Shaping a nanobody against an SseB N-terminal domain

A tryptophan on a helix is the landmark of this site on the SseB protein N-terminal domain-containing protein from Betaproteobacteria. Around it lie hydrophobic patches, accessible backbone and several acidic side chains. The structures and binding effects described here are computed, presumably sensible estimates, and none has been measured.

Target: MMENEVFIPKNELEKKLLAAWEGSLSGDEFMHELMVSEVFMPIEDDEVMPGVQRSAHAQPLVLEAEDGVKVLAVFTSPDRAKPFLKDYPQYGGGLLTEFKWVLEKMGAGHGVALNPGCEVGFDMEPEMLSQLS

Starting nanobody: QVQLVESGGGLVQAGGTLKLSCAASGSLSSLVFMAWYRQAPGKQRELVASIRIIGIETYADSVKGRFTISKDNAENTLYLRMNSLKPEDTAVYYCKAVRFGGGSFQQYWGQGTQVTVSS

Predicted structure:
Amino acid sequence: MMENEVFIPKNELEKKLLAAWEGSLSGDEFMHELMVSEVFMPIEDDEVMPGVQRSAHAQPLVLEAEDGVKVLAVFTSPDRAKPFLKDYPQYGGGLLTEFKWVLEKMGAGHGVALNPGCEVGFDMEPEMLSQLS
Amino acid sequence: QVQLVESGGGLVQAGGTLKLSCAASGSLSSLVFMAWYRQAPGKQRELVASIRIIGIETYADSVKGRFTISKDNAENTLYLRMNSLKPEDTAVYYCKAVRFGGGSFQQYWGQGTQVTVSS
Repeated sequence: MMENEVFIPKNELEKKLLAAWEGSLSGDEFMHELMVSEVFMPIEDDEVMPGVQRSAHAQPLVLEAEDGVKVLAVFTSPDRAKPFLKDYPQYGGGLLTEFKWVLEKMGAGHGVALNPGCEVGFDMEPEMLSQLS
Repeated sequence: QVQLVESGGGLVQAGGTLKLSCAASGSLSSLVFMAWYRQAPGKQRELVASIRIIGIETYADSVKGRFTISKDNAENTLYLRMNSLKPEDTAVYYCKAVRFGGGSFQQYWGQGTQVTVSS
């Protein structure tokens, strides 16, 4: 069995994620907790090019899977996002917001990647997310 | 149950290339996380690269630009292509998969394959 657990929980959501990951909490219980938890959602910087007015709408970090499915990147804390966002310099900040509201904002047909780039994290397909709402 | 079997390790000179394979006994589409880890003697096991079900790849800083993770769902196989190998890459390389099913996460590890990079 692995012995290097570098994932040290920073908040209550992360404690429950790790517990589910290790099998001491059911995955279904984790999913219920996630729905009422805050997540960090990276947002494109407000910076505008000279002479170009930027839209007032926040633009979350959306990734695209090989099959064309759009996937929103969210994190259990801002610290989890830092290594991943090194490759996305236009996403220097973000929002702490309820996961439920993230799903409502993105609408049907999108996936979610929780903690992309982290050892503890997983992807949720649109079909799985529709069962949560 | 998922079984993972690694292959492709060996002895190679610095600057060389190796391709590791991890054959899975089951569909890769049921796995929510797949990764390569490595452990050098006397060191802790570390994440090398991961690939998610939607194809998002991540890499440790020490291998970024040199290693490539990939998967082949038709062959139920995870790969790690290692270019520009350095003596510091010498380690046992392990395949890891995580399945979500029956309301729980289930972790699987391969037996490991040795990679030795000579100077």

Numbering runs sequentially along each chain, without an antibody scheme. Initially, the nanobody's F33, V98 and F105 touch that tryptophan, target W21, while its CDR2 loop lies against target F122 and D123. Each step mutates the parent sequence, the best design so far, and is compared with it.

G103N, in CDR3, leaves predicted affinity about the same. Asparagine keeps glycine's backbone hydrogen bond to target G27 and adds no contact, so the parent sequence stays.

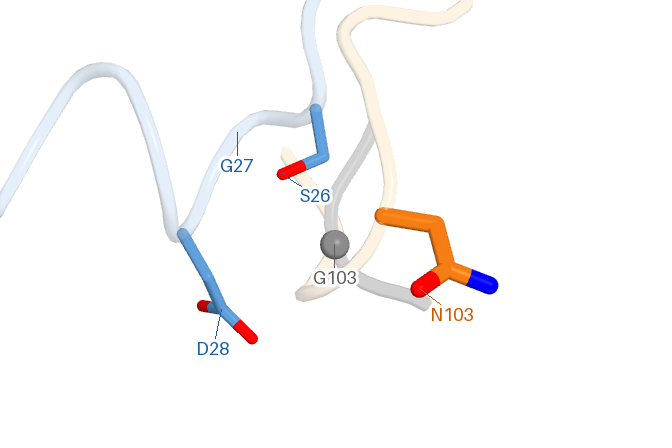
G103N near target S26, G27 and D28, with the old side chain gray, the new one orange and target residues blue. Each close-up shows one of several predicted models, with close polar atoms joined by dashes; only those that persist from model to model count as bonds in the text.

R52P/I56L/F105H is predicted to weaken binding greatly and is dropped. In CDR2, R52 formed a salt bridge with target D123 and hydrogen bonds to the backbone of L114, N115 and F122, which proline cannot do. The hydrophobic contacts of I56 and F105 are also at stake. The variant has no reliable placement, and the blame cannot be divided.

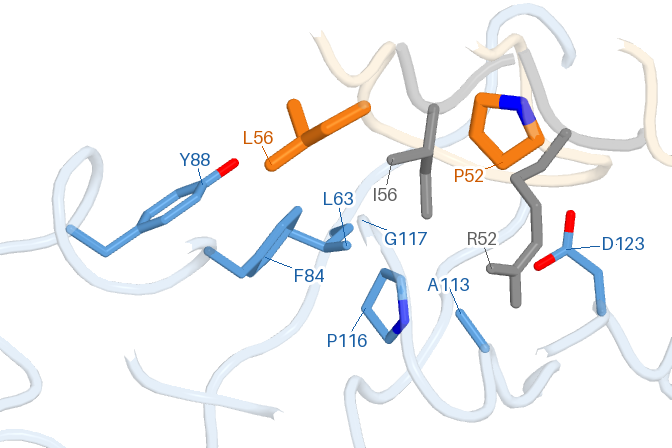
R52P and I56L, laid onto the earlier pose, near target L63, F84 and D123.

R52H/I54T/F105T also scores far below the parent sequence. Histidine is shorter than arginine and mostly neutral, while threonine offers less hydrophobic surface where I54 met target A65 and V71, and F105 met A20, W21 and F122. These explanations are tentative, since the modelled pose is uncertain.

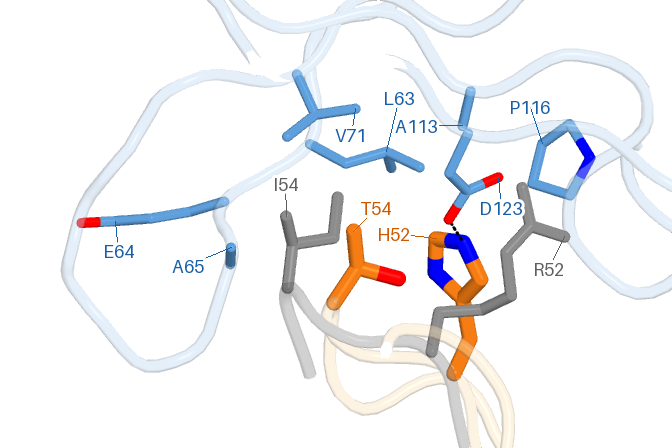
R52H and I54T near target A65, V71 and D123.

With R52K alone, predicted affinity decreases and no dependable pose emerges. Lysine keeps the charge, so the likely loss is arginine's flat guanidinium group, which can bond to an acid and several backbone carbonyls at once. R52 stays.

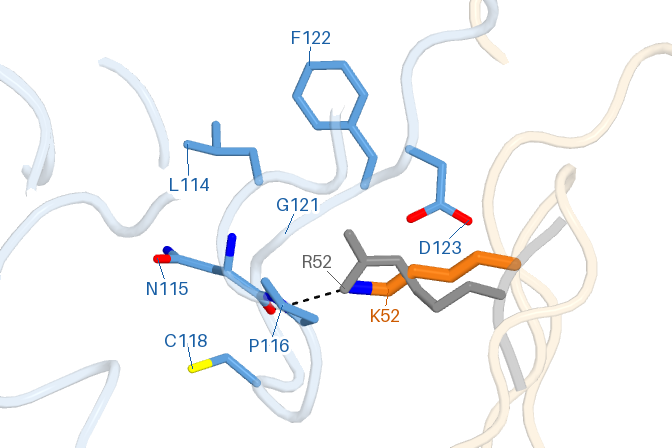
R52K beside target L114, N115, F122 and D123.

F105S, in CDR3, has a roughly neutral predicted effect. Serine gives up the ring's contacts with target A20, W21 and F122, and the pose shifts. Nanobody R52 loses target F122 but bonds to the C118 backbone, and nanobody I56 reaches target A65. This rearrangement may compensate, but the mutation is not kept.

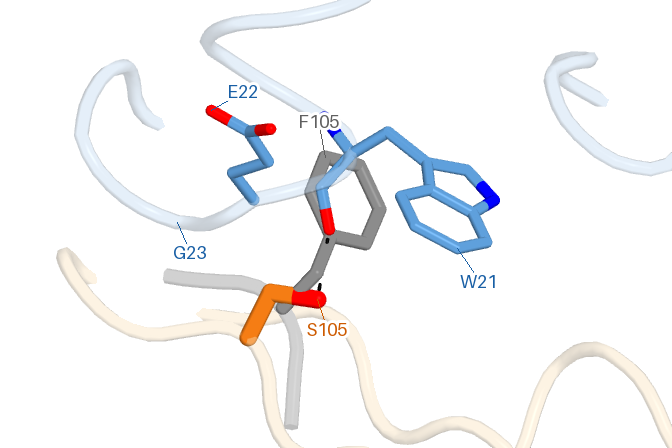
F105S near target W21, E22 and G23, with the old binder laid onto the new pose.

F100P, also in CDR3, is predicted to weaken binding and is discarded. Phenylalanine rested against target G27 and M128, whereas the proline variant cannot be placed with confidence. Losing the ring or constraining the loop could be responsible.

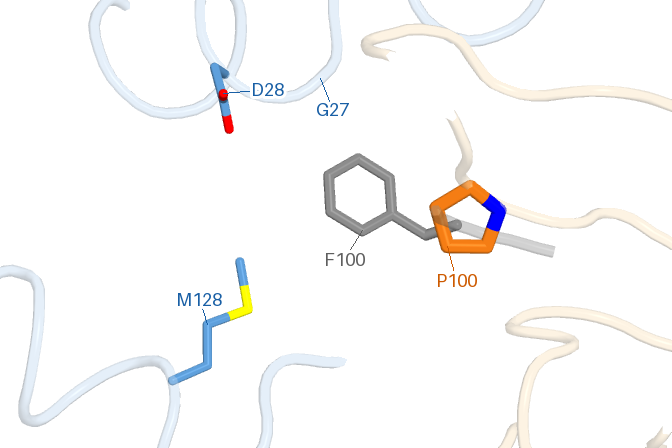
F100P near target G27, D28 and M128.

I56L scores level with the parent sequence. This CDR2 side chain keeps target F84 and trades L63 for P116, suggesting that the hydrophobic patch accepts either shape. Isoleucine remains.

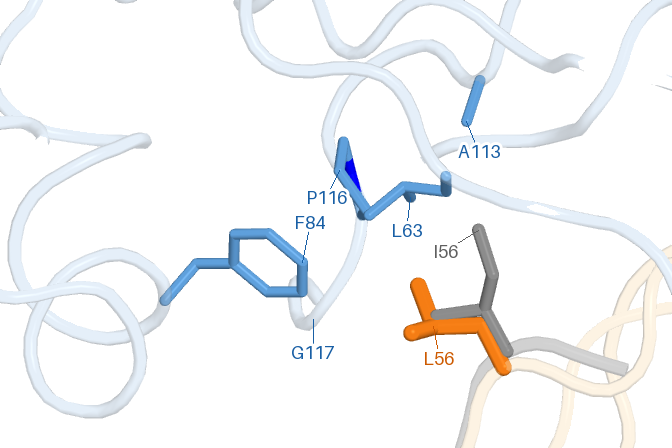
I56L among target L63, F84 and P116.

I54K makes little difference to predicted affinity. Lysine gives up target V71 and the backbone bond to D123, but gains salt bridges with D67 and E125 and a backbone bond with E66. Nanobody I53 also loses its bond to target D123. Gains and losses seem to cancel, and the parent sequence stands.

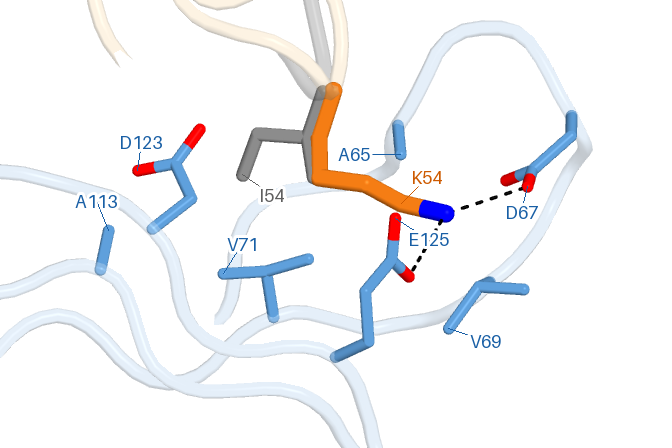
I54K near target D67, V71, D123 and E125.

F100Y is predicted to strengthen binding. The ring still covers target G27 and M128, now reaches M31, and gains a hydrogen bond to D28. A hydroxyl plausibly suits this border between hydrophobic and acidic surface. Y100 joins the parent sequence.

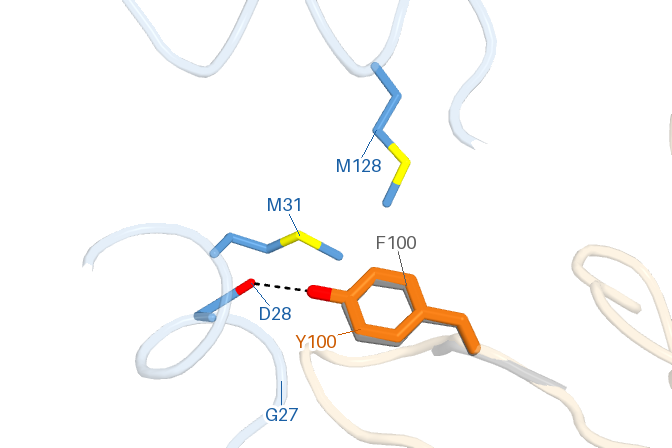
F100Y beside target G27, D28, M31 and M128.

For I54S/I56T/S104L, the predicted effect is negative. S54 hydrogen-bonds to target D123 but loses A65, T56 exchanges target L63 for P116, and L104 in CDR3 meets target S26 where serine only grazed G27. Reduced hydrophobic bulk in CDR2 may outweigh the gains, though no mutation is isolated. None is kept.

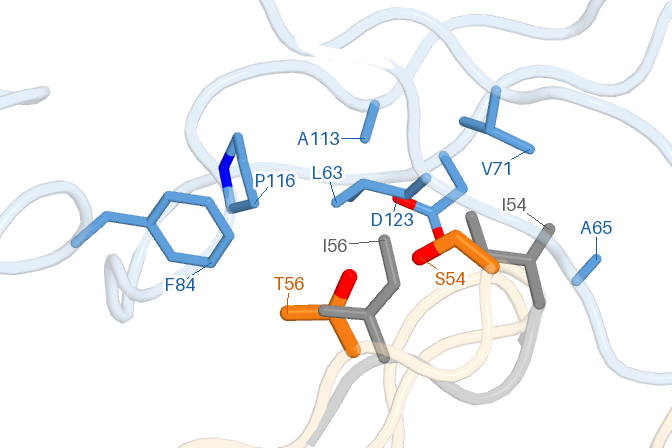
I54S and I56T near target L63, A65, F84 and D123.

G103N returns, now alongside Y100, and the modelled interface improves. Glycine made backbone bonds with target G27 and D28. Asparagine keeps the first, bonds to the D28 backbone and nestles against that residue. Nanobody Y37 gains a hydrogen bond to target E119, although Y100 loses target D28 and M31, and I56 loses F84. The contrast with the earlier attempt suggests that this mutation's value depends on its neighbors. N103 is carried forward.

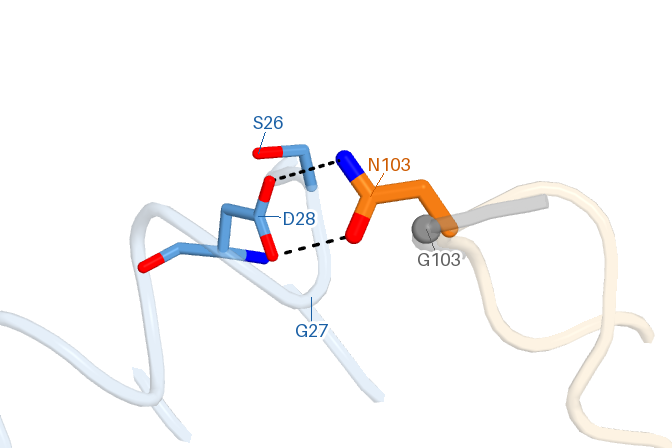
G103N beside target S26, G27 and D28.

With Y100R, predicted affinity decreases sharply. Arginine touches target M128 rather than G27, nanobody N103 loses its bond to the target D28 backbone, and nanobody F105 leaves target W21. Despite the nearby acid, this position seems to need an aromatic ring, so tyrosine stays.

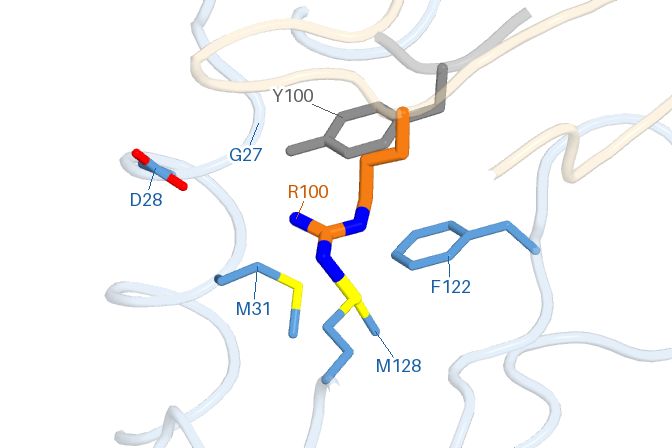
Y100R near target G27, D28 and M128.

I56T scores far below the parent sequence and is rejected. Isoleucine leaned on target L63, whereas threonine only brushes F84 and G117. Nanobody F33 also loses target E119, and N103 its bond to D28. Since leucine was tolerated without touching L63, hydrophobic bulk probably matters more than that particular contact.

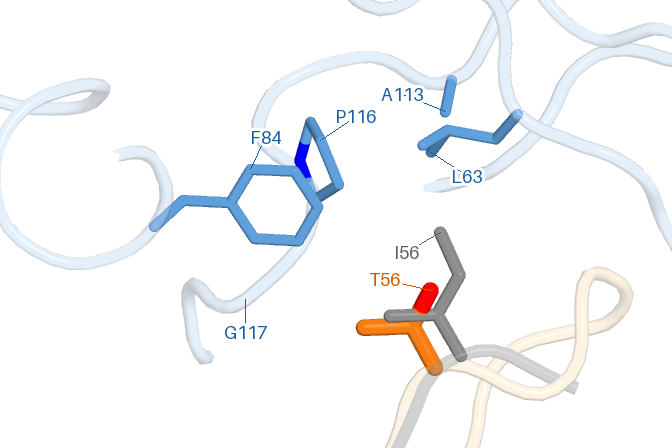
I56T near target L63, F84 and G117.

Under R52K/I53Y/G55A, all in CDR2, the modelled interface deteriorates greatly. K52 keeps the backbone bond to target N115 but loses those to L114 and F122, along with the D123 salt bridge. Y53 leans toward target E125, A55 gains a backbone bond to D123, and the pose shifts. Lysine is a likely contributor, given its earlier result, and the set is dropped.

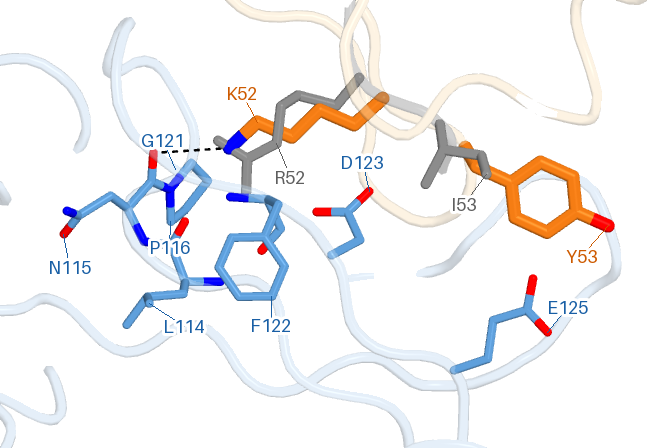
R52K and I53Y near target N115, F122, D123 and E125.

R52K/N103T/S104Y is likewise predicted to weaken binding severely. K52 loses the same bonds, and T103 holds target G27 but releases D28. Y104 spreads over target G23, L25 and S26, apparently too little to compensate. The parent sequence is unchanged.

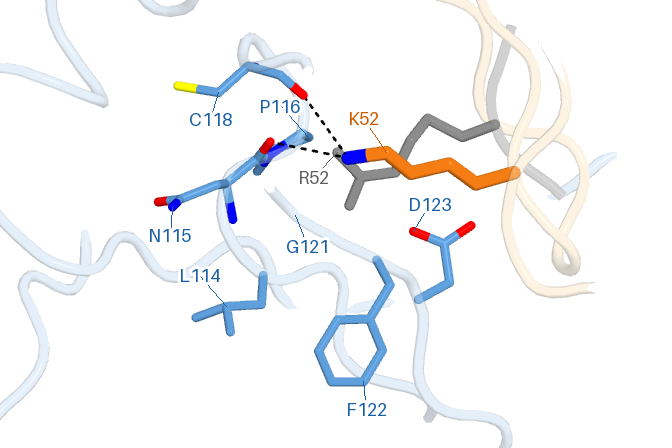
R52K beside target L114, N115, F122 and D123.

For F33L/I54S/Q107H, the predicted effect is positive. In CDR1, L33 keeps target W21 and gives up E119. S54 exchanges the hydrophobic contacts with target A65 and V71 for a backbone bond with E66 and a further hydrogen bond to D123, while nanobody I53 loses its own bond to D123. In CDR3, H107 preserves glutamine's bond to the target W21 backbone and also rests against that residue. The credit cannot be assigned, especially as I54S also appeared in a losing combination. All three are kept.

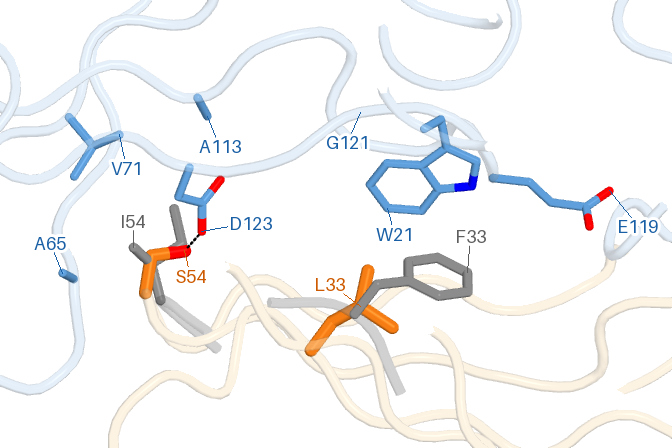
I54S and F33L near target W21, A65, E119 and D123.

The best design is therefore F33L/I54S/F100Y/G103N/Q107H. It scores far above the starting nanobody, with a confidently modelled interface.

Final nanobody: QVQLVESGGGLVQAGGTLKLSCAASGSLSSLVLMAWYRQAPGKQRELVASIRISGIETYADSVKGRFTISKDNAENTLYLRMNSLKPEDTAVYYCKAVRYGGNSFQHYWGQGTQVTVSS

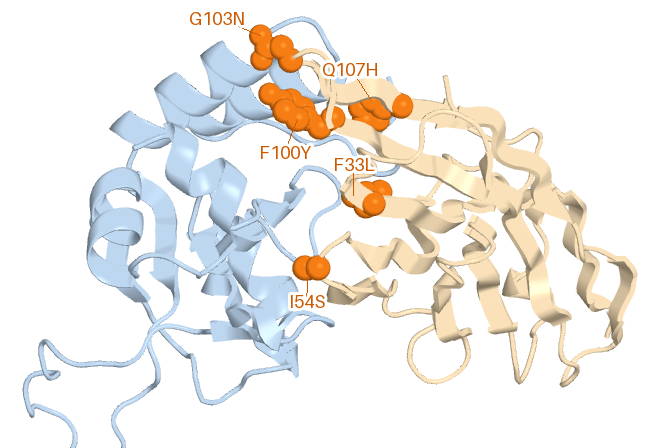
The final complex, with the target pale blue, the nanobody pale orange and side chains that differ from the start as orange spheres.

For this target, the predictions favor arginine at nanobody position 52, pairing with target D123 and bonding to the neighboring backbone. They favor a bulky aliphatic residue at 56 for the target patch formed by L63, F84 and P116, and an aromatic residue at 100, preferably tyrosine, over target G27 and M128. With that tyrosine present, asparagine at 103 suits target G27 and D28.

Target W21 is surrounded by nanobody L33, V98, F105 and H107, although F105 could be replaced at little predicted cost in the starting design. Position 54 appears permissive, accepting hydrophobic or polar side chains. The predictions argue against replacing R52, even with lysine, against threonine at 56, and against proline or arginine at 100. Although the site is acidic, added positive charge brought no predicted gain, so shape and well-placed hydrogen bonds look like the better guides.